# Side chains at the interface of a minibinder and a MORN repeat protein

The surface covered by the binder was a broad stretch of β-strands, with a few adjoining loops, on a MORN repeat-containing protein from Marseilleviridae. It mixed aromatic side chains and threonines with both acidic and basic residues. A 72-residue minibinder met it with several strands, their loops and a helix.

Target sequence: MHRFLYRKELLSFSLLFPQELEVRKTSKSFLWTIENEPRLSDVTKEAESIEKTFSYIKGTKVRHGPFKVKKKTLTTRYNVSDDWYHISKVSGFYVRGKLEGTKTSKTFSGEKNRVMERATTETEYHCGLLDGIQETVNFRGKVLRKILYAKGRFIKNIHVS

Starting binder sequence: MLWRRKKLVESKIVDSSLGSAIVRAIDVIDDENPDGKTIYPVRLFDSDGAFLLDFEKDSFEEAIEHAKILLS

A model of the two together, with the target as the first chain:
Amino acid sequence: MHRFLYRKELLSFSLLFPQELEVRKTSKSFLWTIENEPRLSDVTKEAESIEKTFSYIKGTKVRHGPFKVKKKTLTTRYNVSDDWYHISKVSGFYVRGKLEGTKTSKTFSGEKNRVMERATTETEYHCGLLDGIQETVNFRGKVLRKILYAKGRFIKNIHVS
Amino acid sequence: MLWRRKKLVESKIVDSSLGSAIVRAIDVIDDENPDGKTIYPVRLFDSDGAFLLDFEKDSFEEAIEHAKILLS
Repeated sequence: MHRFLYRKELLSFSLLFPQELEVRKTSKSFLWTIENEPRLSDVTKEAESIEKTFSYIKGTKVRHGPFKVKKKTLTTRYNVSDDWYHISKVSGFYVRGKLEGTKTSKTFSGEKNRVMERATTETEYHCGLLDGIQETVNFRGKVLRKILYAKGRFIKNIHVS
Repeated sequence: MLWRRKKLVESKIVDSSLGSAIVRAIDVIDDENPDGKTIYPVRLFDSDGAFLLDFEKDSFEEAIEHAKILLS
């Protein structure tokens, strides 16, 4: 992810809203039972932890500035000794409560001792809406999907090979 | 203190030659949503079962439609 857009957005904040930002972190954990998973037919339980770090305009609940979200899902398969992990790490930027610019998602999955990077998805946002390209690239650099959106609406699938 | 209560309400599988997605409707009660809130997470996999992407939508139908777009 390139940082030149981040710098320009910082200058914009300074011109419009010379306010201090406040970073807030939260962590939540969940547990539930899942049956009949299509790809994980032996799944009996799933646990999830979510760690969130958001920047806010100080003294308000308005998101403004960078954020990070880490989601870790642990799936316990019936009659299997090893758990299956799914991890997503999302980062991006808010302007006055709305997503702006590139949101990056990195995904990892595997068994406990073999969790590997799987893909990176970059999604373009403008004023909280999907606007521009959404592109998914695997860990080897191959483009798997490239989709054009405008004003939150799907426009077309851009074929890549 | 963490509030933790989730209940799976509904799930659906979206399949194609490109991969699959599991779409869920989950009731959540936590400190931010003491009266309860339904979320609609989607987990997307490639044709080899490798995890590609997580996202959420505001309704079950919207989540299914987006999964179909990504798998078309």

All structures and binding outcomes described here were computed predictions, and none was measured. Each design was made from the current lead, the best design up to that point, and compared with it. Target residues are identified as such, and all other residues belong to the binder.

## The helix, the loops and the opening strands

The first design, L18K/I26L/H66Y, scored below the starting binder. Originally, L18 had grazed target R145, I26 had rested against target W32, and H66 had lain against target Y149 and hydrogen-bonded to it. The variant had no reliable modelled placement on the target, so its new contacts were unknown and no single mutation could be blamed.

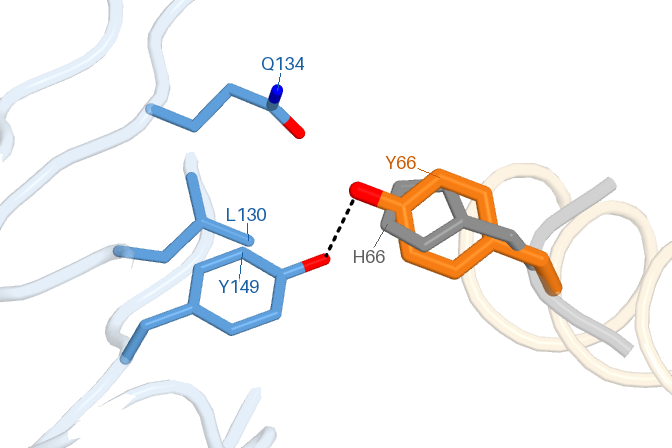
H66Y near target L130, Q134 and Y149, with the old side chain in gray, the new one in orange and target residues in blue. The close-ups each come from a single predicted structure, whose polar contacts are dashed; the text counts only contacts that most of the models share.

D15E/E32R/F51L was predicted to be strongly deleterious. D15 had only brushed target R39, but E32 had formed a salt bridge with target K28, and F51 had nestled among target H86, I87, S88, T107 and S109. No dependable complex emerged. Charge reversal beside a lysine and loss of the aromatic ring were both plausible causes.

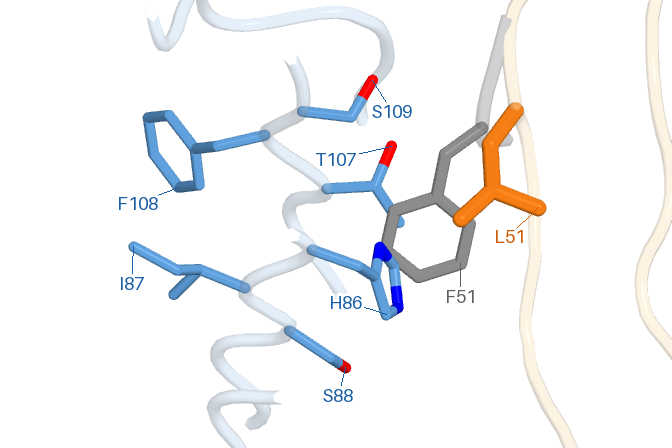
F51L beside target H86, I87, S88, T107 and S109.

S20P scored far below the current lead. The serine, in strand 2, had hydrogen-bonded to target R39, and the variant could not be placed with any certainty. Proline lacks both a hydroxyl and a backbone NH, so it may have disturbed the strand as well as removing that bond.

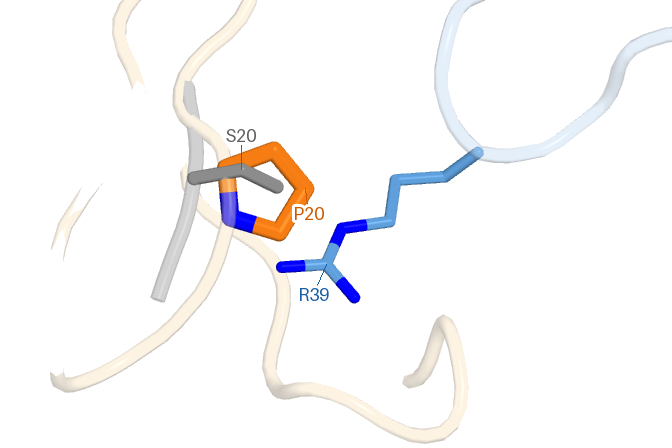
S20P near target R39, overlaid on the earlier design's pose.

L18K/H66Y/L70Q was predicted to be beneficial and became the current lead. K18 gained a backbone hydrogen bond with target R145. In the helix, Y66 hydrogen-bonded to target Q134 in place of the histidine's partner, target Y149. Q70 kept the backbone bond to target R145, leaned against that residue and also bonded to target Q134, which a leucine side chain cannot do. Elsewhere, R4, I13 and V28 settled against target K28, R39 and F30, respectively.

Since L18K and H66Y had also appeared in the first design, the contrast suggested that L70Q helped, that I26L hurt, or both. All three mutations of the new lead were carried forward.

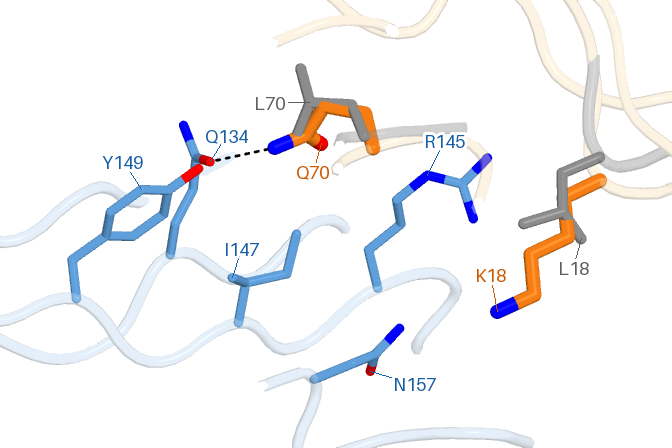
L70Q and L18K near target Q134, R145, I147 and Y149.

S11I/A50Q/Y66V scored well below the new lead and gave no trustworthy binding pose. S11 had sat against target P38, while A50 had scarcely reached target R118. Valine could not supply the hydrogen bond from Y66 to target Q134, but the accompanying mutations left the cause open.

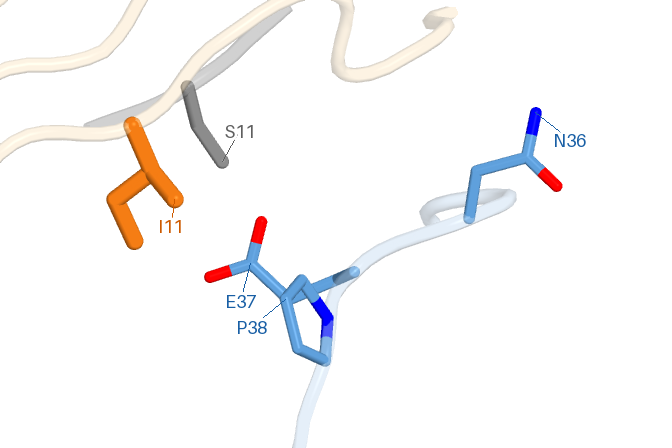
S11I beside target N36, E37 and P38.

## Strands 4 and 5 and their neighbouring loops

F51M was predicted to be highly deleterious on its own. The phenylalanine had fitted into the patch around target H86 and T107, with a backbone hydrogen bond to the latter, whereas the methionine variant found no convincing pose. A flexible chain probably made a poor substitute for the flat ring, even though both are hydrophobic.

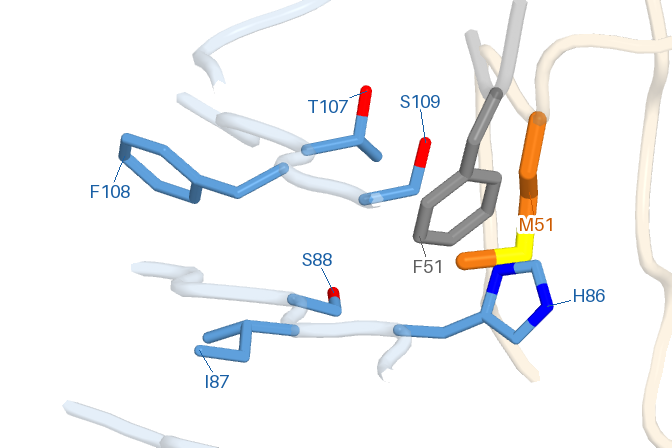
F51M among target H86, I87, S88, T107 and S109.

L53Y scored below the current lead. Tyrosine lay against target T121 just as leucine had, but nearby F51 lost contact with target S109. The larger side chain may have nudged its neighbour while gaining nothing itself.

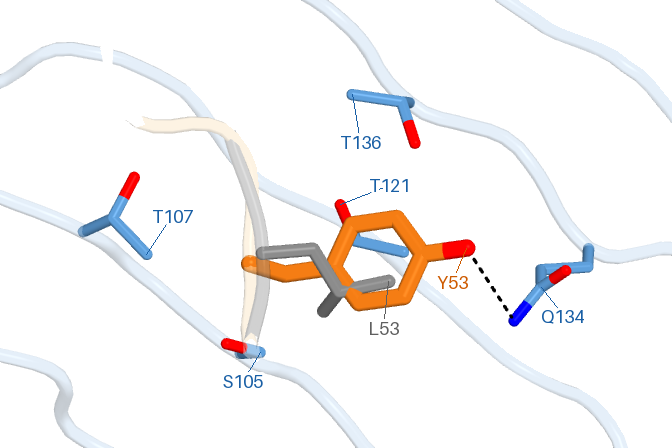
L53Y near target T107, T121, Q134 and T136.

For R43K/D46S/L52S, the prediction was strongly deleterious, and the binder's position was unresolved. R43 had hydrogen-bonded to target T73 and rested on target H86, despite the like charge of target K71 nearby. L52 had made a backbone bond to target T107 and touched target L144, while D46 had no persistent partner. The shorter replacements at 43 and 52 might have weakened these contacts, but their effects could not be separated.

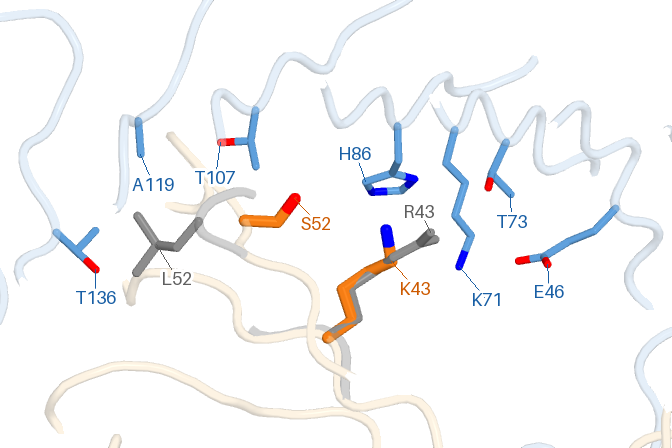
L52S and R43K near target K71, T73, H86 and T107, overlaid on the earlier design's pose.

L53Q was predicted to be neutral, and leucine was retained. Glutamine traded the close contact with target T121 for glancing ones with target T107, T121, Q134 and T136. Taken with L53Y, this suggested that the site accepted a slender polar side chain more readily than a bulky ring.

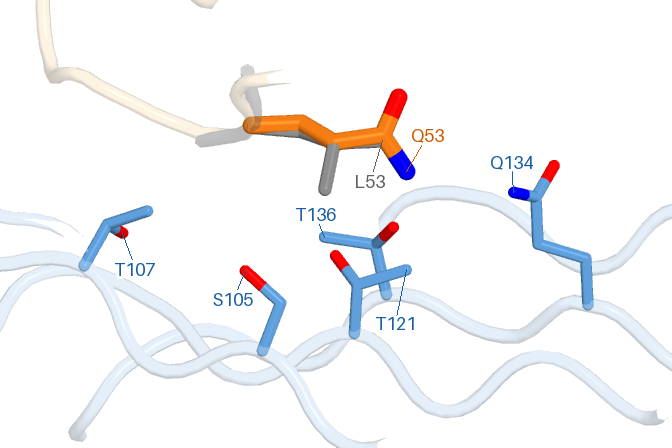
L53Q near target T107, T121, Q134 and T136.

The charge reversal R24E, in strand 2, scored far below the current lead. Arginine had formed salt bridges with target E37 and E46, and no reliable complex was modelled without it. Placing a carboxylate between these glutamates presumably turned attraction into repulsion.

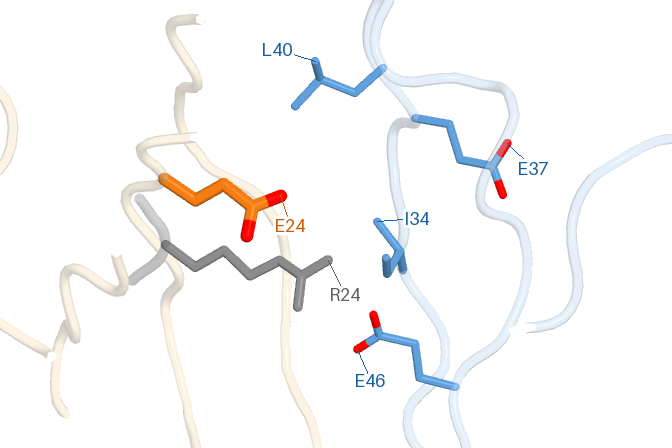
R24E beside target I34, E37, L40 and E46.

F51L, this time alone, was predicted to be severely deleterious. The fit against target H86, I87, S88, T107 and S109 gave way to an undefined pose. Like methionine, leucine seemed unable to stand in for the ring, and this mutation might have been enough to explain the earlier D15E/E32R/F51L result.

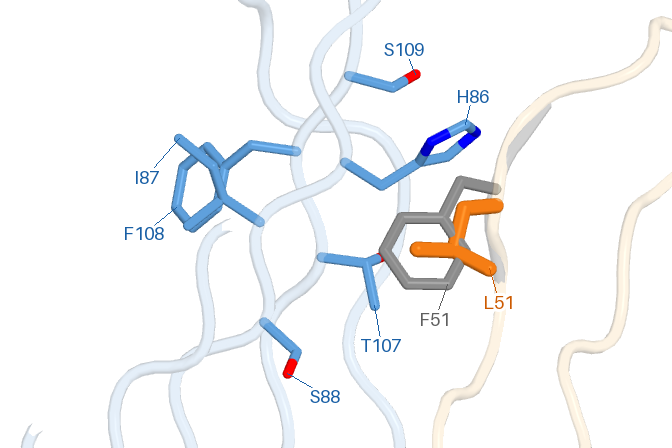
F51L among target H86, I87, S88, T107 and S109, overlaid on the earlier design's pose.

K57V scored below the current lead. The loop lysine had skimmed target L130, whereas valine made no lasting contact. F55 also lost its hold on target L130, while R43 gained a salt bridge with target E46. These mixed changes did not clearly explain the result.

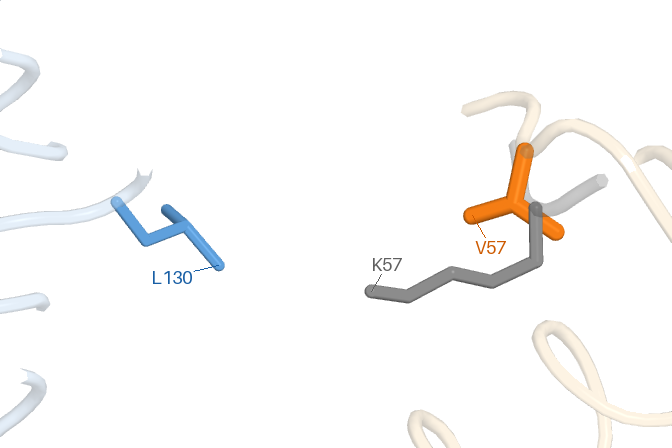
K57V near target L130.

R43L/F51W/Y66K was predicted to be strongly deleterious and could not be placed reliably. It altered the arginine bonded to target T73, the ring beside target H86 and the tyrosine bonded to target Q134 all at once. It therefore did not establish whether tryptophan alone would fit at position 51.

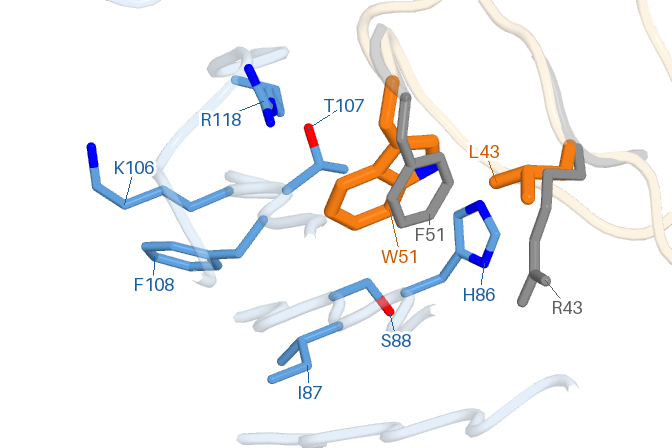
F51W and R43L near target H86, I87, S88 and T107, overlaid on the earlier design's pose.

## The aromatic and charged patches along the strands

K6A/I13M/F45G scored far below the current lead. K6 had stretched across target F30 and W32 to form a salt bridge with target E48, and alanine kept only the contact with target W32. M13 and G45 lost their predecessors' contacts with target R39 and H86, respectively. The binder shifted, with R4 and D30 slipping off target K28 and V28 off target F30. The combined losses probably loosened this side of the interface, and glycine may also have destabilized strand 4.

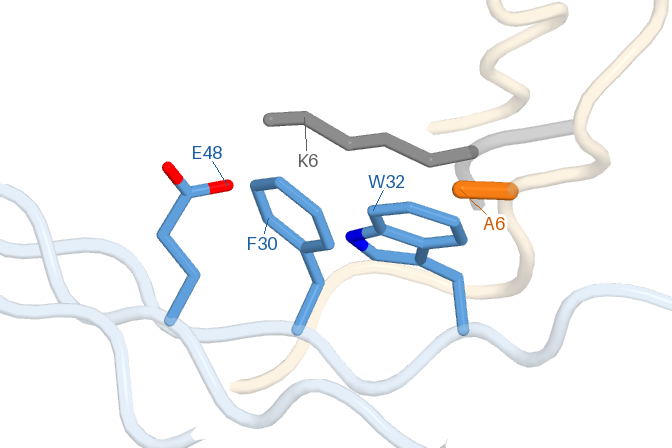
K6A beside target F30, W32 and E48.

F55E scored far above the current lead and replaced it. Phenylalanine in strand 5 had rested against target L130, whereas glutamate formed a salt bridge with target K103. S11 also drew against target E37, although D30 lost its close packing with target K28 and R43 its hydrogen bond to target T73. As the only mutation, F55E accounted for the predicted gain, probably because pairing with the lysine was worth more than the hydrophobic contact. It was kept in subsequent designs.

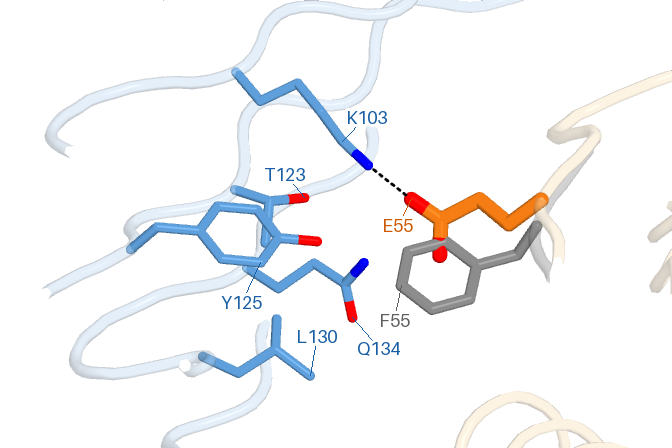
F55E near target K103, T123, Y125 and L130.

R4S/I26M/F51S was predicted to be deleterious. S4 still touched target F30 but no longer target K28, and M26 stayed against target W32. S51 kept the backbone bond to target T107 and hydrogen-bonded to target H86, but the ring's packing was gone, as was the backbone bond from L52 to target T107. Contacts gained by D30, R43 and D54 with target K28, T73 and H86, respectively, evidently did not compensate. On this lead, then, a pose could persist without F51, although the cost of F51S itself was not isolated.

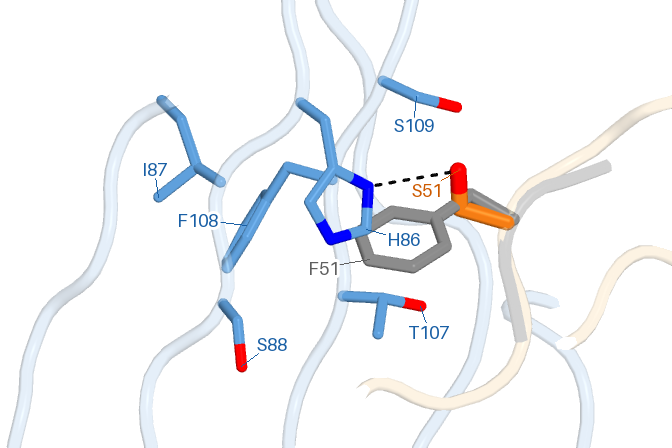
F51S among target H86, I87, S88, T107 and S109.

R24L scored well below the current lead. Leucine gave up the salt bridges with target E37 and E46 and only grazed target W32. Contacts rearranged around it: M1, L8 and F45 met target S29, I34 and H86, while S11, I13 and V28 lost packing with target E37, P38 and F30. Because an uncharged replacement was also costly, the positive charge itself appeared to matter, beyond any repulsion caused by R24E.

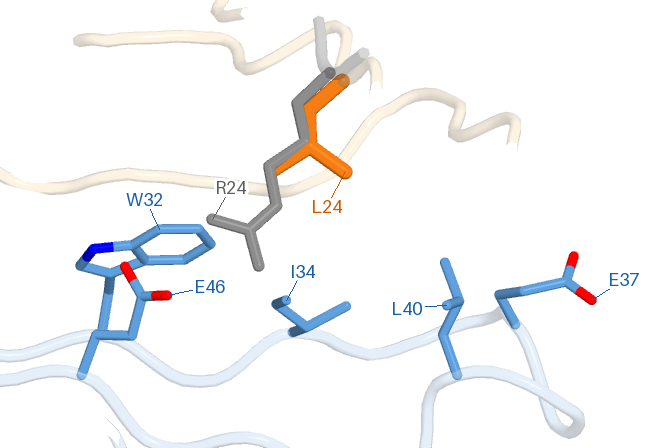
R24L near target W32, I34, E37 and E46.

The prediction for I13L/R43E/S72R was strongly deleterious. L13 preserved the contacts with target P38 and R39. E43 lost the salt bridge with target E46 and just reached target H86, and R72 gave up the serine's hydrogen bond to target N157. F45 gained contact with target H86, but S11 and D15 lost their bonds to target E37 and R39. An acid near target E46 was a plausible culprit, though not a proven one.

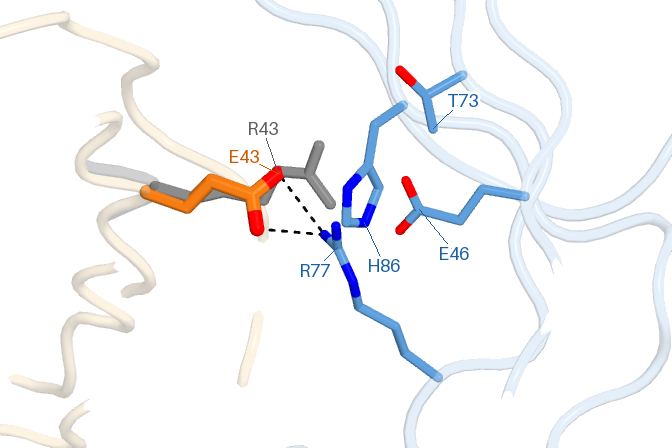
R43E near target E46, T73, R77 and H86.

E32K scored far below the current lead. The loop glutamate had formed salt bridges with target K28 and K52, and the variant had no dependable pose. Repulsion among the lysines was the likely reason, consistent with the earlier design containing E32R.

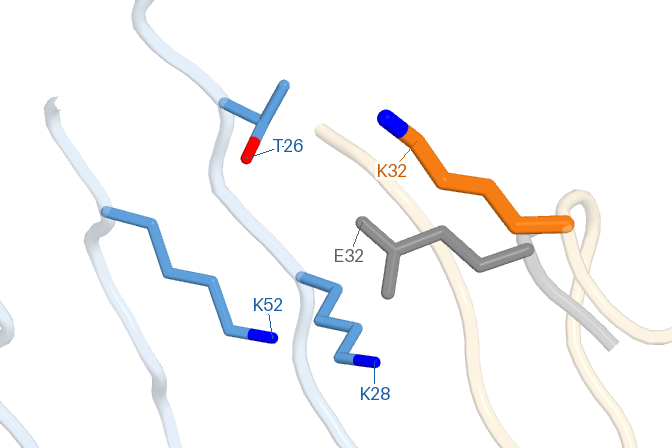
E32K near target T26, K28 and K52, overlaid on the earlier design's pose.

## What this target wants from a binder

The best design overall carried L18K/F55E/H66Y/Q70 in place of the original residues, with Q70 coming from L70Q. It scored far above the starting binder, and its interface was predicted with confidence.

Final binder sequence: MLWRRKKLVESKIVDSSKGSAIVRAIDVIDDENPDGKTIYPVRLFDSDGAFLLDEEKDSFEEAIEYAKIQLS

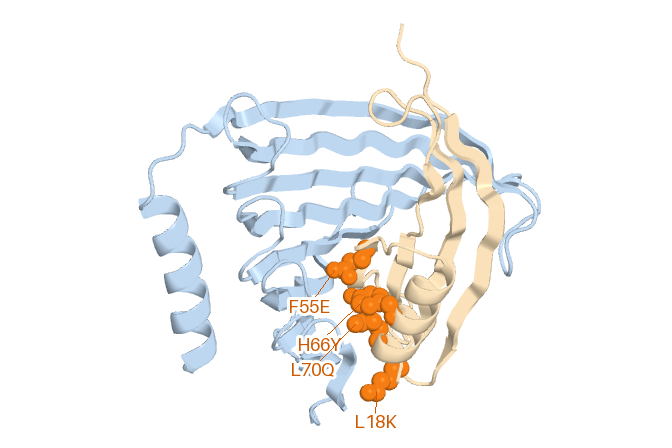
The final complex, with the target in pale blue, the binder in pale orange and side chains that differ from the start as orange spheres.

The predictions favored charges matched to each patch of the target. Single mutations supported arginine at 24 facing target E37 and E46, glutamate at 32 facing target K28 and K52, and glutamate at 55 facing target K103. They also favored phenylalanine at 51, in the patch around target H86 and T107, over leucine or methionine.

Other preferences rested on combined mutations and were less certain. These included hydrogen-bonding side chains at 66 and 70 for target Q134, a long basic side chain at 6 crossing target F30 and W32 to reach target E48, and arginine at 43 near target E46. Position 53 tolerated either leucine or glutamine.

The predictions argued against reversing the charge at 24 or 32, removing it at 24, or introducing proline at 20, and less strongly against tyrosine at 53 and valine at 57. Overall, they favored keeping the aromatic fit at 51 and giving the target's exposed charged and polar groups complementary partners.